# Designing a minibinder for the MGS-like domain of yeast URA2

The site on the MGS-like domain of the multifunctional protein URA2, from Saccharomyces cerevisiae, posed a problem of mixed chemistry. Its helices and loops displayed leucines, valines and other nonpolar side chains, interrupted by polar groups and bordered by charges. A binder had to cover the greasy surface without cutting polar atoms off from both water and a hydrogen-bonding partner.

Target sequence: FKLPKKNILLSIGSYKEKQELLSSVQKLYNMGYKLFATSGTADFLSEHGIAVQYLEVLNKDDDDQKSEYSLTQHLANNEIDLYINLPSANRFRRPASYVSKGYKTRRLAVDYSVPLVTNVKCAKLLIEAISRNITLDVSERDAQTSHRTITLP

The starting design, a minibinder of 65 residues: MSKEEKEMKLKLIKALLEINEYNIEMYKELSDSGELSKIKFEQMKKELEEDNKKIEKKKKIIEKQ

Co-folded model of the target and the binder:
């Protein structure tokens, strides 16, 4: 897992989780991160004074002409460093054969190796660590020592 | 390092481990629904499990500081 450098995409399904994550998103905005959001999330953040770039899933016919709004193109072109996708609570009660728009966008993130966070508690902790400039850098010596000690008789 | 900094590093580690676990569960759901091949699922799961091993090693180093 890599910490995001600049570009963060947000899609938050429930109003409760939009409210819960708002202060965290404000921290990212104040730090100079560029924020992208889908439909309802973009409206919510803009109403709270957070500037975001709107993205949506476009059909193939529109995608070439509206690339600045295309979620698929931004994911495919490595223009998103972190995707926070918080589904509504009702998604987990659906039949296993159900394929939602949320699953399709998660699959796109998987296909293009975009880091994905799908839990609100994890998103809050990650953003808090980013805001406090916390790193997990440890010496390369410690990592190498751990590998080499396994082979002793 | 300060006690507060150590606590925040451990909280971040917990979040990263949980993120990887949730992603493995999501990949399994995609595989079970036929959206992701079983071979691709097992490869992606292995990659996240290896990342978790690296994160656990960092956790042990930080806990000793």

The binder's first helix supplied most of the interface, running from target Leu136, past Cys122, to Val110 and Tyr103. A loop and a second helix added further contacts. Each mutant was made from, and compared with, the baseline, meaning the best design up to that point. All structures and outcomes here were computed from models of the interface rather than measured.

1. Leu12Tyr replaced a first-helix leucine that rested against target Ala129 and Leu136. The mutant was expected to bind about as well as the baseline and was not kept. The tyrosine retained both neighbours and reached target Leu126 and Ile134, but the binder shifted and its Glu35 lost a salt bridge to target Arg107. Gains and losses may have cancelled.

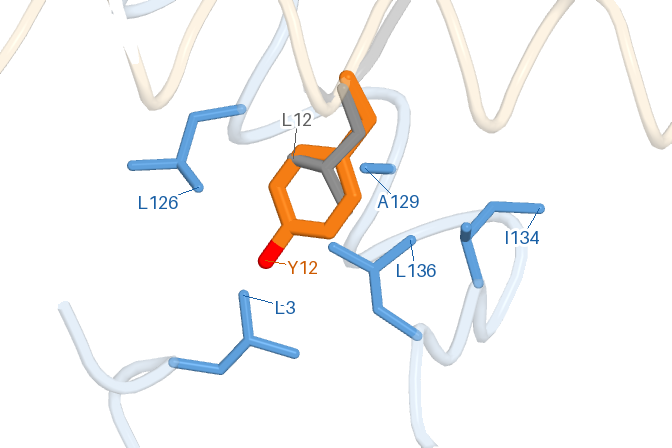
Leu12Tyr, with the old side chain in gray, the new one in orange, and target residues including Leu126, Ala129, Ile134 and Leu136 in blue. In every panel, a dashed line is a polar contact in that particular model; some don't hold up in repeat predictions, and the text doesn't count them.

2. Ile19Ala shortened a side chain in the middle of the first helix that lay against target Phe1, Val117 and Cys122. A far weaker binder was expected, and the isoleucine stayed. The mutant could not be placed on the target with confidence, so its contacts were unknown. Alanine's methyl group was probably too small to fill the nonpolar space that isoleucine had occupied.

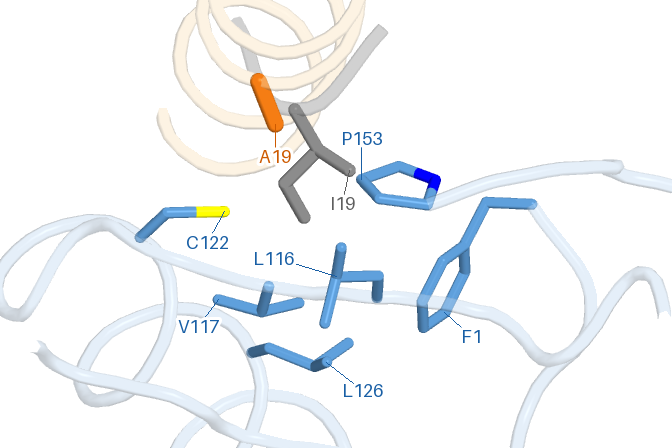
Ile19Ala, with target Phe1, Val117 and Cys122 among the surrounding residues.

3. Tyr22Asp put a short, acidic side chain in place of a first-helix tyrosine that hydrogen-bonded to target Asn119 and leaned on Cys122. This mutant was expected to be a stronger binder, and it became the baseline. The aspartate itself only grazed target Thr118 and Asn119, but the binder settled differently: its Glu18 hydrogen-bonded to Asn119, its Leu12 reached target Leu126 and its Ala15 met Cys122, while its Leu16 left target Phe1. The benefit probably came from this reseating of the helix.

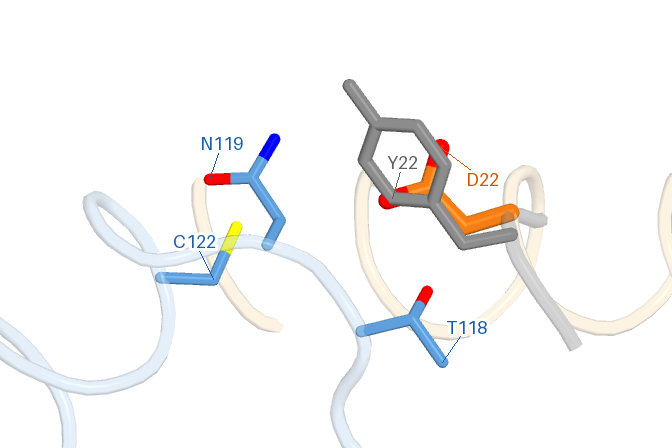
Tyr22Asp beside target Thr118, Asn119 and Cys122.

4. Asn23Gln added a methylene to a first-helix side chain that hydrogen-bonded to the backbone of target Leu116. The result was expected to be a weaker binder and was set aside. Glutamine made the same bond, but the binder moved, its Leu48 leaving target Arg148 and its Lys58 meeting target Asp137. A backbone partner has little freedom to adjust, so the extra length may have displaced the binder instead.

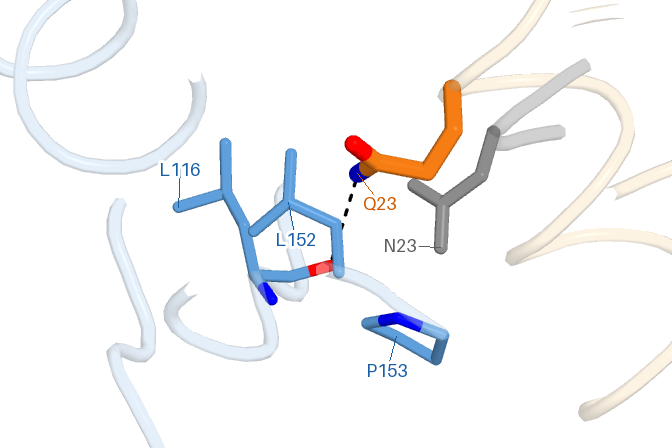
Asn23Gln with target Leu116, Leu152 and Pro153.

5. Ala15Phe introduced an aromatic ring where a first-helix methyl group sat against target Cys122 and Leu125. The expectation was a much weaker binder, so alanine remained. The ring lay against target Lys121 and Cys122. Although some contacts formed elsewhere, binder Glu18 lost its bond to target Asn119, and binder Leu12 and Ile13 parted from target Ala129 and Leu136, respectively. The helix probably ran too close to the target here to accommodate a ring.

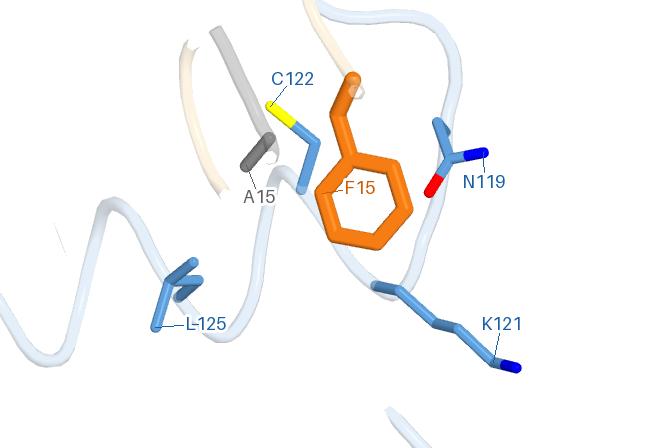
Ala15Phe among target Asn119, Lys121, Cys122 and Leu125.

6. Ser33Ala + Glu35Leu + Lys58Ile altered the first helix, the loop and the second helix. The serine had brushed target Tyr103, the glutamate had hydrogen-bonded to that tyrosine and paired with target Arg107, and the lysine had skimmed target Leu136 and Asp137. Together they gave what was expected to be a stronger binder, and all three were carried forward. Binder Ala33 still only brushed Tyr103, Leu35 lay against it, and Ile58 met target Val138. Added nonpolar contact may have helped, but no single substitution could be credited.

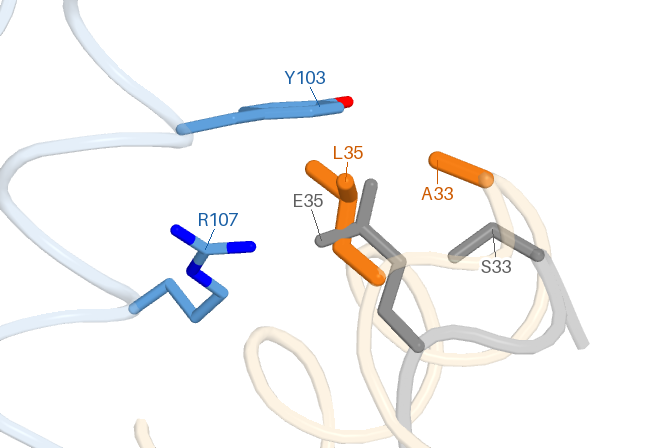
Glu35Leu and Ser33Ala near target Tyr103 and Arg107.

7. Asp22Ser + Leu30Ile + Gln65His changed the aspartate near target Thr118 and Asn119, a first-helix leucine on target Tyr103, and the binder's last residue, which had no regular partner. Expected to be a far weaker binder, this mutant was dropped. The serine hydrogen-bonded to Thr118, the isoleucine stayed on Tyr103, and the histidine grazed target Asp142. Binder Glu18 lost its bond to Asn119, and binder Lys11 and Leu12 came away from target Leu125 and Leu126. Those losses suggested a loosened first helix without showing which substitution was responsible.

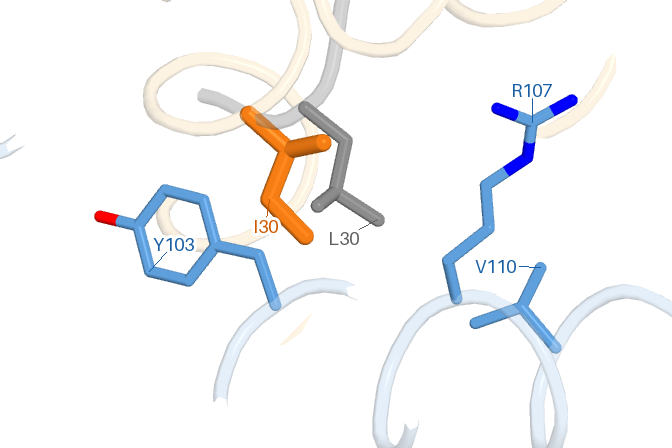
Leu30Ile with target Tyr103, Arg107 and Val110.

8. Leu12Ile + Glu18His + Glu29Ser fell entirely within the first helix. The leucine had nestled among target Leu126, Ala129 and Leu136, while the glutamates had made, respectively, a hydrogen bond to target Asn119 and a salt bridge to target Arg94. A weaker binder was expected, and the baseline stood. Histidine preserved the hydrogen bond, serine lost the salt bridge, and isoleucine kept Ala129 but exchanged the two leucines for target Ile134. Isoleucine's branch near the backbone may have fitted poorly, although its effect was not isolated.

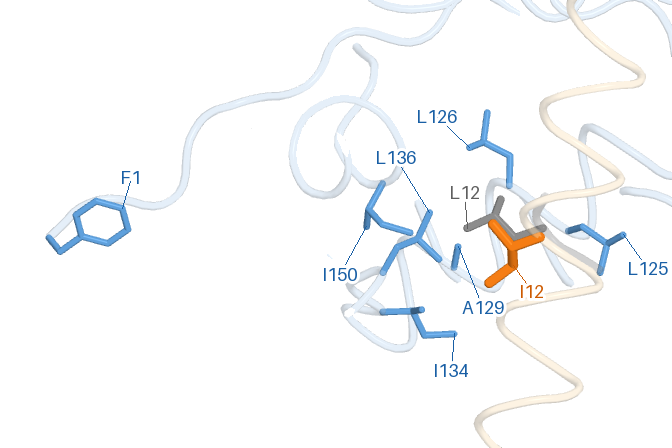
Leu12Ile amid target residues including Leu126, Ala129, Ile134 and Leu136.

9. Lys9Ser + Met26Phe + Glu29Asp replaced a first-helix lysine lying on target Ile134 and Leu136, a methionine on target Arg106 and Leu116, and the glutamate paired with target Arg94. Expected binding was essentially unchanged, and none was retained. The phenylalanine extended the methionine's contacts to target Tyr103, Arg107 and Val110, whereas the serine scarcely reached the target and the aspartate had no steady partner. The ring may have offset those losses, or all three changes may have mattered little.

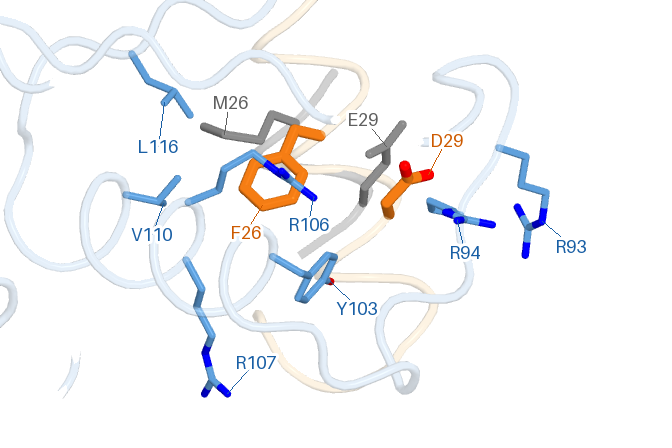
Met26Phe and Glu29Asp, with target residues including Arg94, Tyr103, Arg106, Val110 and Leu116.

10. Lys9Tyr + Met44Lys + Ile58Lys changed that same lysine and two second-helix residues, the methionine on target Val110 and the isoleucine on target Val138. The combination was expected to be a weaker binder and was discarded. The binder shifted, leaving its Tyr9 without a lasting contact and its Lys58 just reaching target Pro153. Binder Lys44 stayed on Val110 and hydrogen-bonded to its backbone and to target Ser113. These bonds may not have repaid the nonpolar contacts lost, including some made by binder Leu12, Ile13 and Ala15.

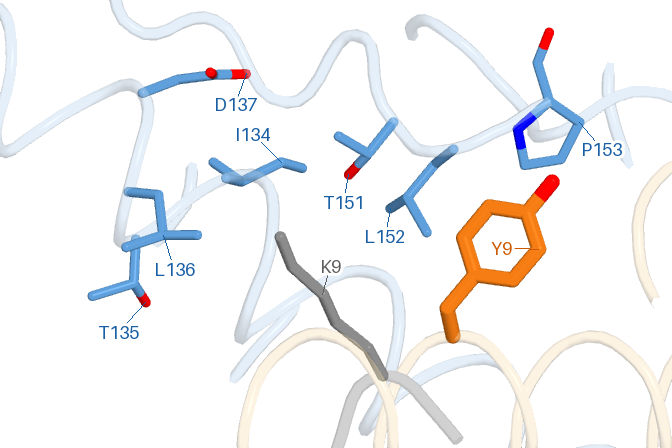
Lys9Tyr, with target Ile134, Thr135, Leu136 and Asp137 among the residues shown.

11. Glu47Arg reversed the charge of a second-helix residue that had no consistent contact with the target. The mutant was expected to be neither a stronger nor a weaker binder, so glutamate stayed. Arginine found no partner either, as would suit a position facing solvent.

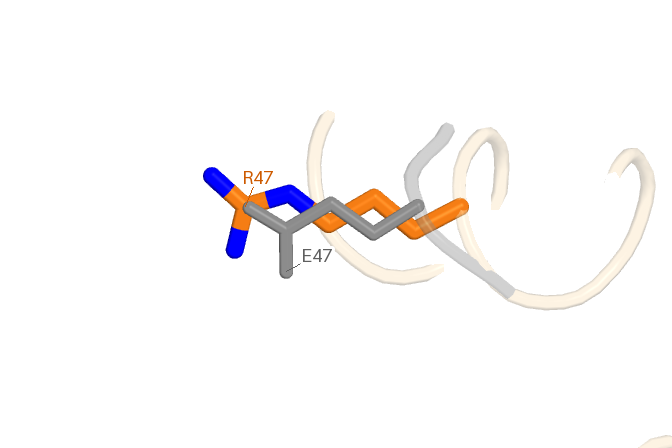
Glu47Arg, with no target residue near enough to be shown.

12. Ala15Asp placed a carboxylate where the alanine met target Cys122 and Leu125. This was expected to make a weaker binder, and it was not adopted. Aspartate kept both neighbours and added a hydrogen bond to the backbone of target Leu126. However, binder Lys11 and Leu12 lost contacts with Leu125 and Leu126, and binder Glu18 again let go of target Asn119. Partly burying a charge was probably costly, and together with the phenylalanine result this suggested a need for something small and nonpolar.

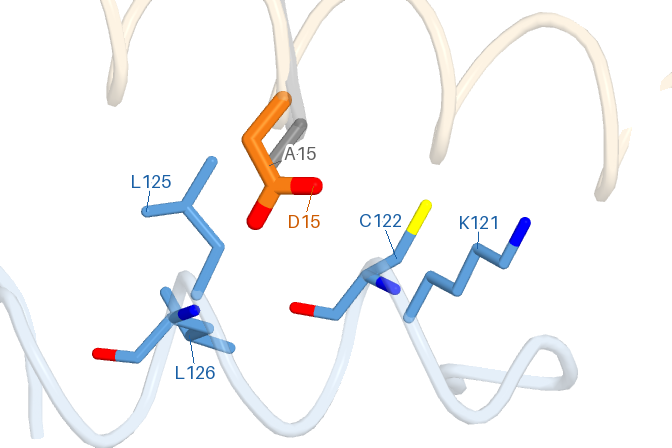
Ala15Asp beside target Lys121, Cys122, Leu125 and Leu126.

13. Glu29Gln neutralized the first-helix glutamate that formed a salt bridge with target Arg94. Expected binding stayed about level, and the baseline was unchanged. Glutamine gave up the bridge and made only glancing contact with target Tyr103 and Arg106. Exposed ion pairs often contribute little because water already stabilizes both charges, which may have been the case here.

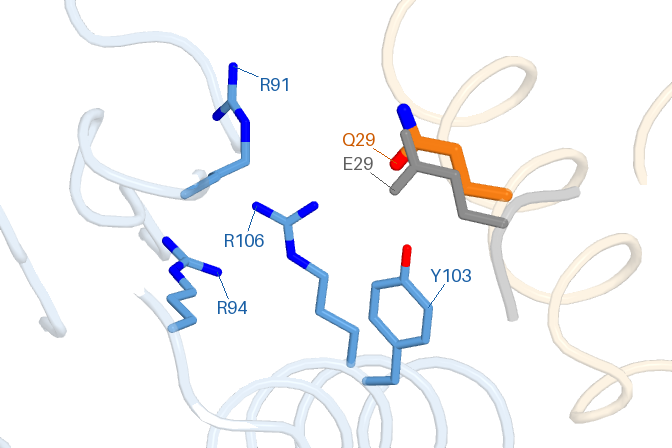
Glu29Gln with target Arg91, Arg94, Tyr103 and Arg106.

14. Asp22Ser, now on its own, replaced the aspartate that lightly touched target Thr118 and Asn119. The mutant was expected to be a far weaker binder, and aspartate was kept. As in mutant 7, serine hydrogen-bonded to Thr118 while binder Glu18 lost its bond to Asn119, so this substitution alone could have accounted for that earlier result. Both tyrosine and serine bonded directly to the target, yet only aspartate was accompanied by the Glu18 bond. Its value may have lain in how the helix sat, perhaps helped by attraction to nearby positive charge.

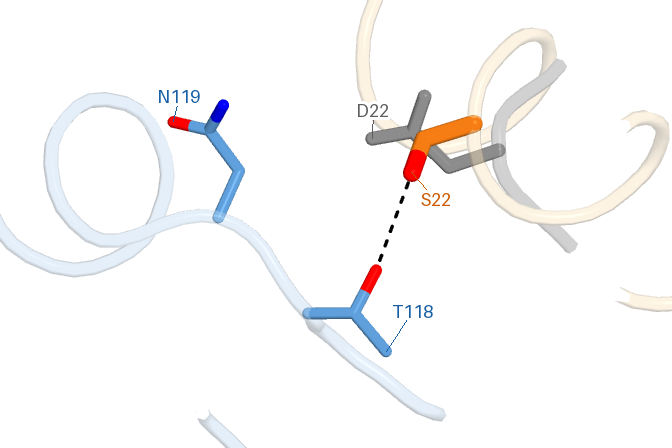
Asp22Ser next to target Thr118 and Asn119.

15. Leu35Glu restored the original loop residue in place of the leucine resting on target Tyr103. No real change in binding was expected, and leucine remained. The glutamate also lay on Tyr103 and recovered its salt bridge with target Arg107. Since either residue seemed to serve, the gain in mutant 6 more likely came from Ser33Ala, Lys58Ile or both.

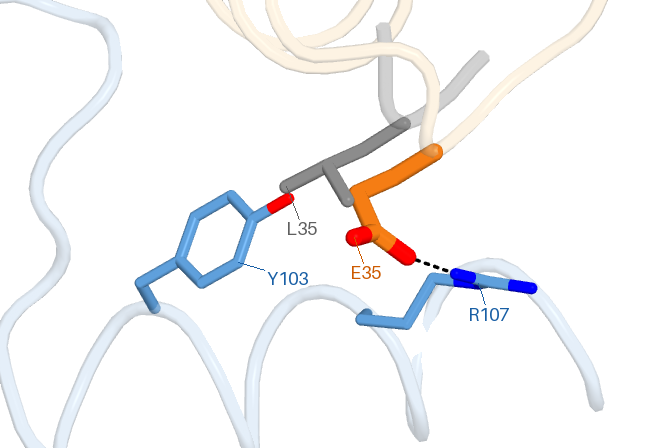
Leu35Glu with target Tyr103 and Arg107.

16. Glu29Asp kept the charge but shortened the side chain paired with target Arg94. The mutant was expected to be about as strong a binder as the baseline and was not taken forward. The binder shifted, and the aspartate merely brushed target Tyr103. As with glutamine, the salt bridge appeared dispensable.

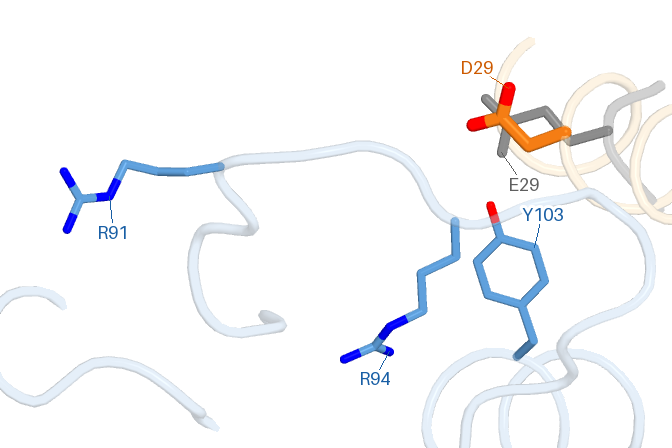
Glu29Asp near target Arg91, Arg94 and Tyr103.

17. Ile61Asn put a polar amide late in the second helix, where isoleucine touched target Val138. Expected binding was much the same, so the baseline held. Asparagine made no persistent contact, while binder Asp51 gained one with target Thr149. The isoleucine's contact was probably peripheral enough to be spared or replaced.

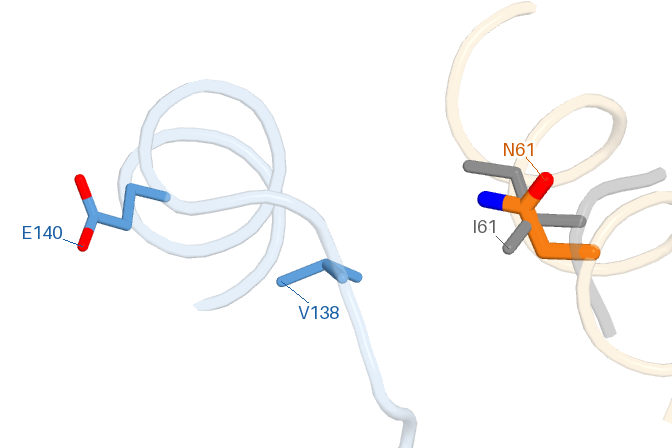
Ile61Asn beside target Val138 and Glu140.

18. Met26Val exchanged the flexible first-helix methionine on target Arg106 and Leu116 for a compact, branched residue. A stronger binder was expected, and this mutant became the baseline. Valine held the same partners, and binder Leu30, a turn along the helix, gained contact with target Arg107. Valine has less side-chain freedom to lose on binding and may have let its neighbour settle closer, although the contacts alone explained little.

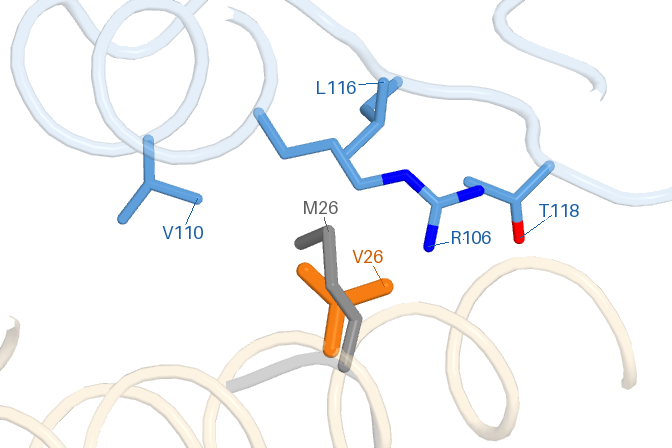
Met26Val among target Arg106, Val110, Leu116 and Thr118.

19. Lys54His changed a second-helix lysine that had no stable partner on the target. The mutant was expected to match the baseline as a binder and was not kept. Histidine just reached target Arg148, while binder Leu12 and Ile61 picked up target Leu152 and Val138, respectively. These additions were apparently too marginal to matter.

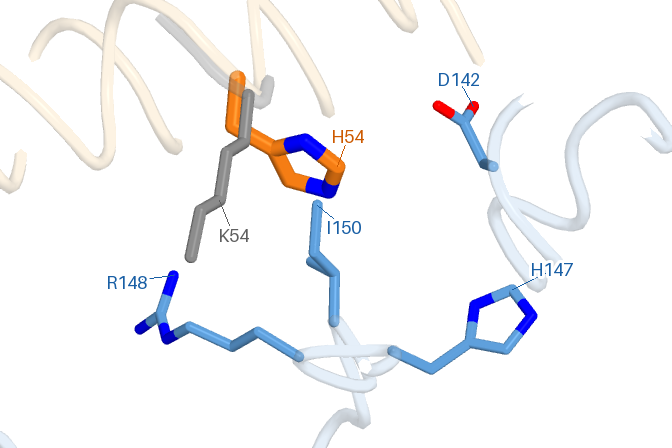
Lys54His with target Asp142, His147, Arg148 and Ile150.

The best design overall was mutant 18, which carried Tyr22Asp + Met26Val + Ser33Ala + Glu35Leu + Lys58Ile. It was expected to be a far stronger binder than the starting design, and its interface was predicted with confidence.

Final sequence: MSKEEKEMKLKLIKALLEINEDNIEVYKELSDAGLLSKIKFEQMKKELEEDNKKIEKIKKIIEKQ

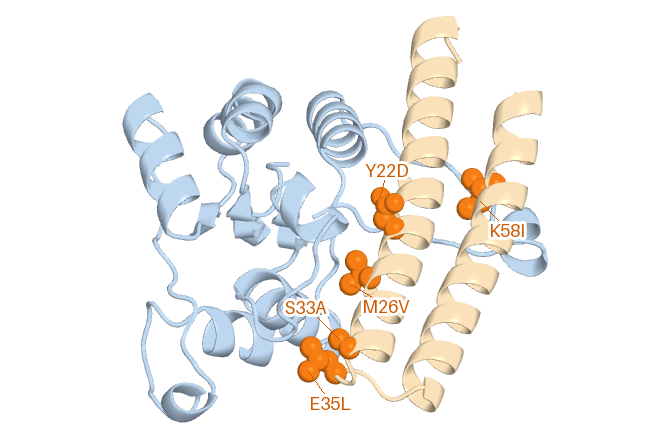
The whole final complex, with the target in pale blue, the binder in pale orange and the side chains that differ from the start as orange spheres.

The predictions favored a binder whose first helix laid a closely fitted nonpolar face along the target. At one end, binder Met8, Leu12 and Ile13 covered the patch around target Leu126, Ala129, Ile134 and Leu136, with tyrosine tolerated at position 12. In the middle, binder position 15 called for a small residue such as alanine against target Cys122 and Leu125, and position 19 for a larger hydrophobe such as isoleucine against target Val117 and Cys122. Farther along, valine was preferred to methionine at binder position 26, while binder Tyr27, Leu30 and Met44 gathered around target Val110. Binder Ile58 on target Val138 was a plausible but unproven contributor.

Among the binder's polar residues, the predictions favored Asn23 for the backbone of target Leu116, and Asp22 together with a hydrogen bond from position 18 to target Asn119. The changes tried singly at binder positions 29, 35, 47, 54 and 61 made little predicted difference, even when they made or broke a salt bridge. The changes to avoid, on these predictions, were bulk or charge at position 15, truncation at 19, serine at 22 and a longer amide at 23.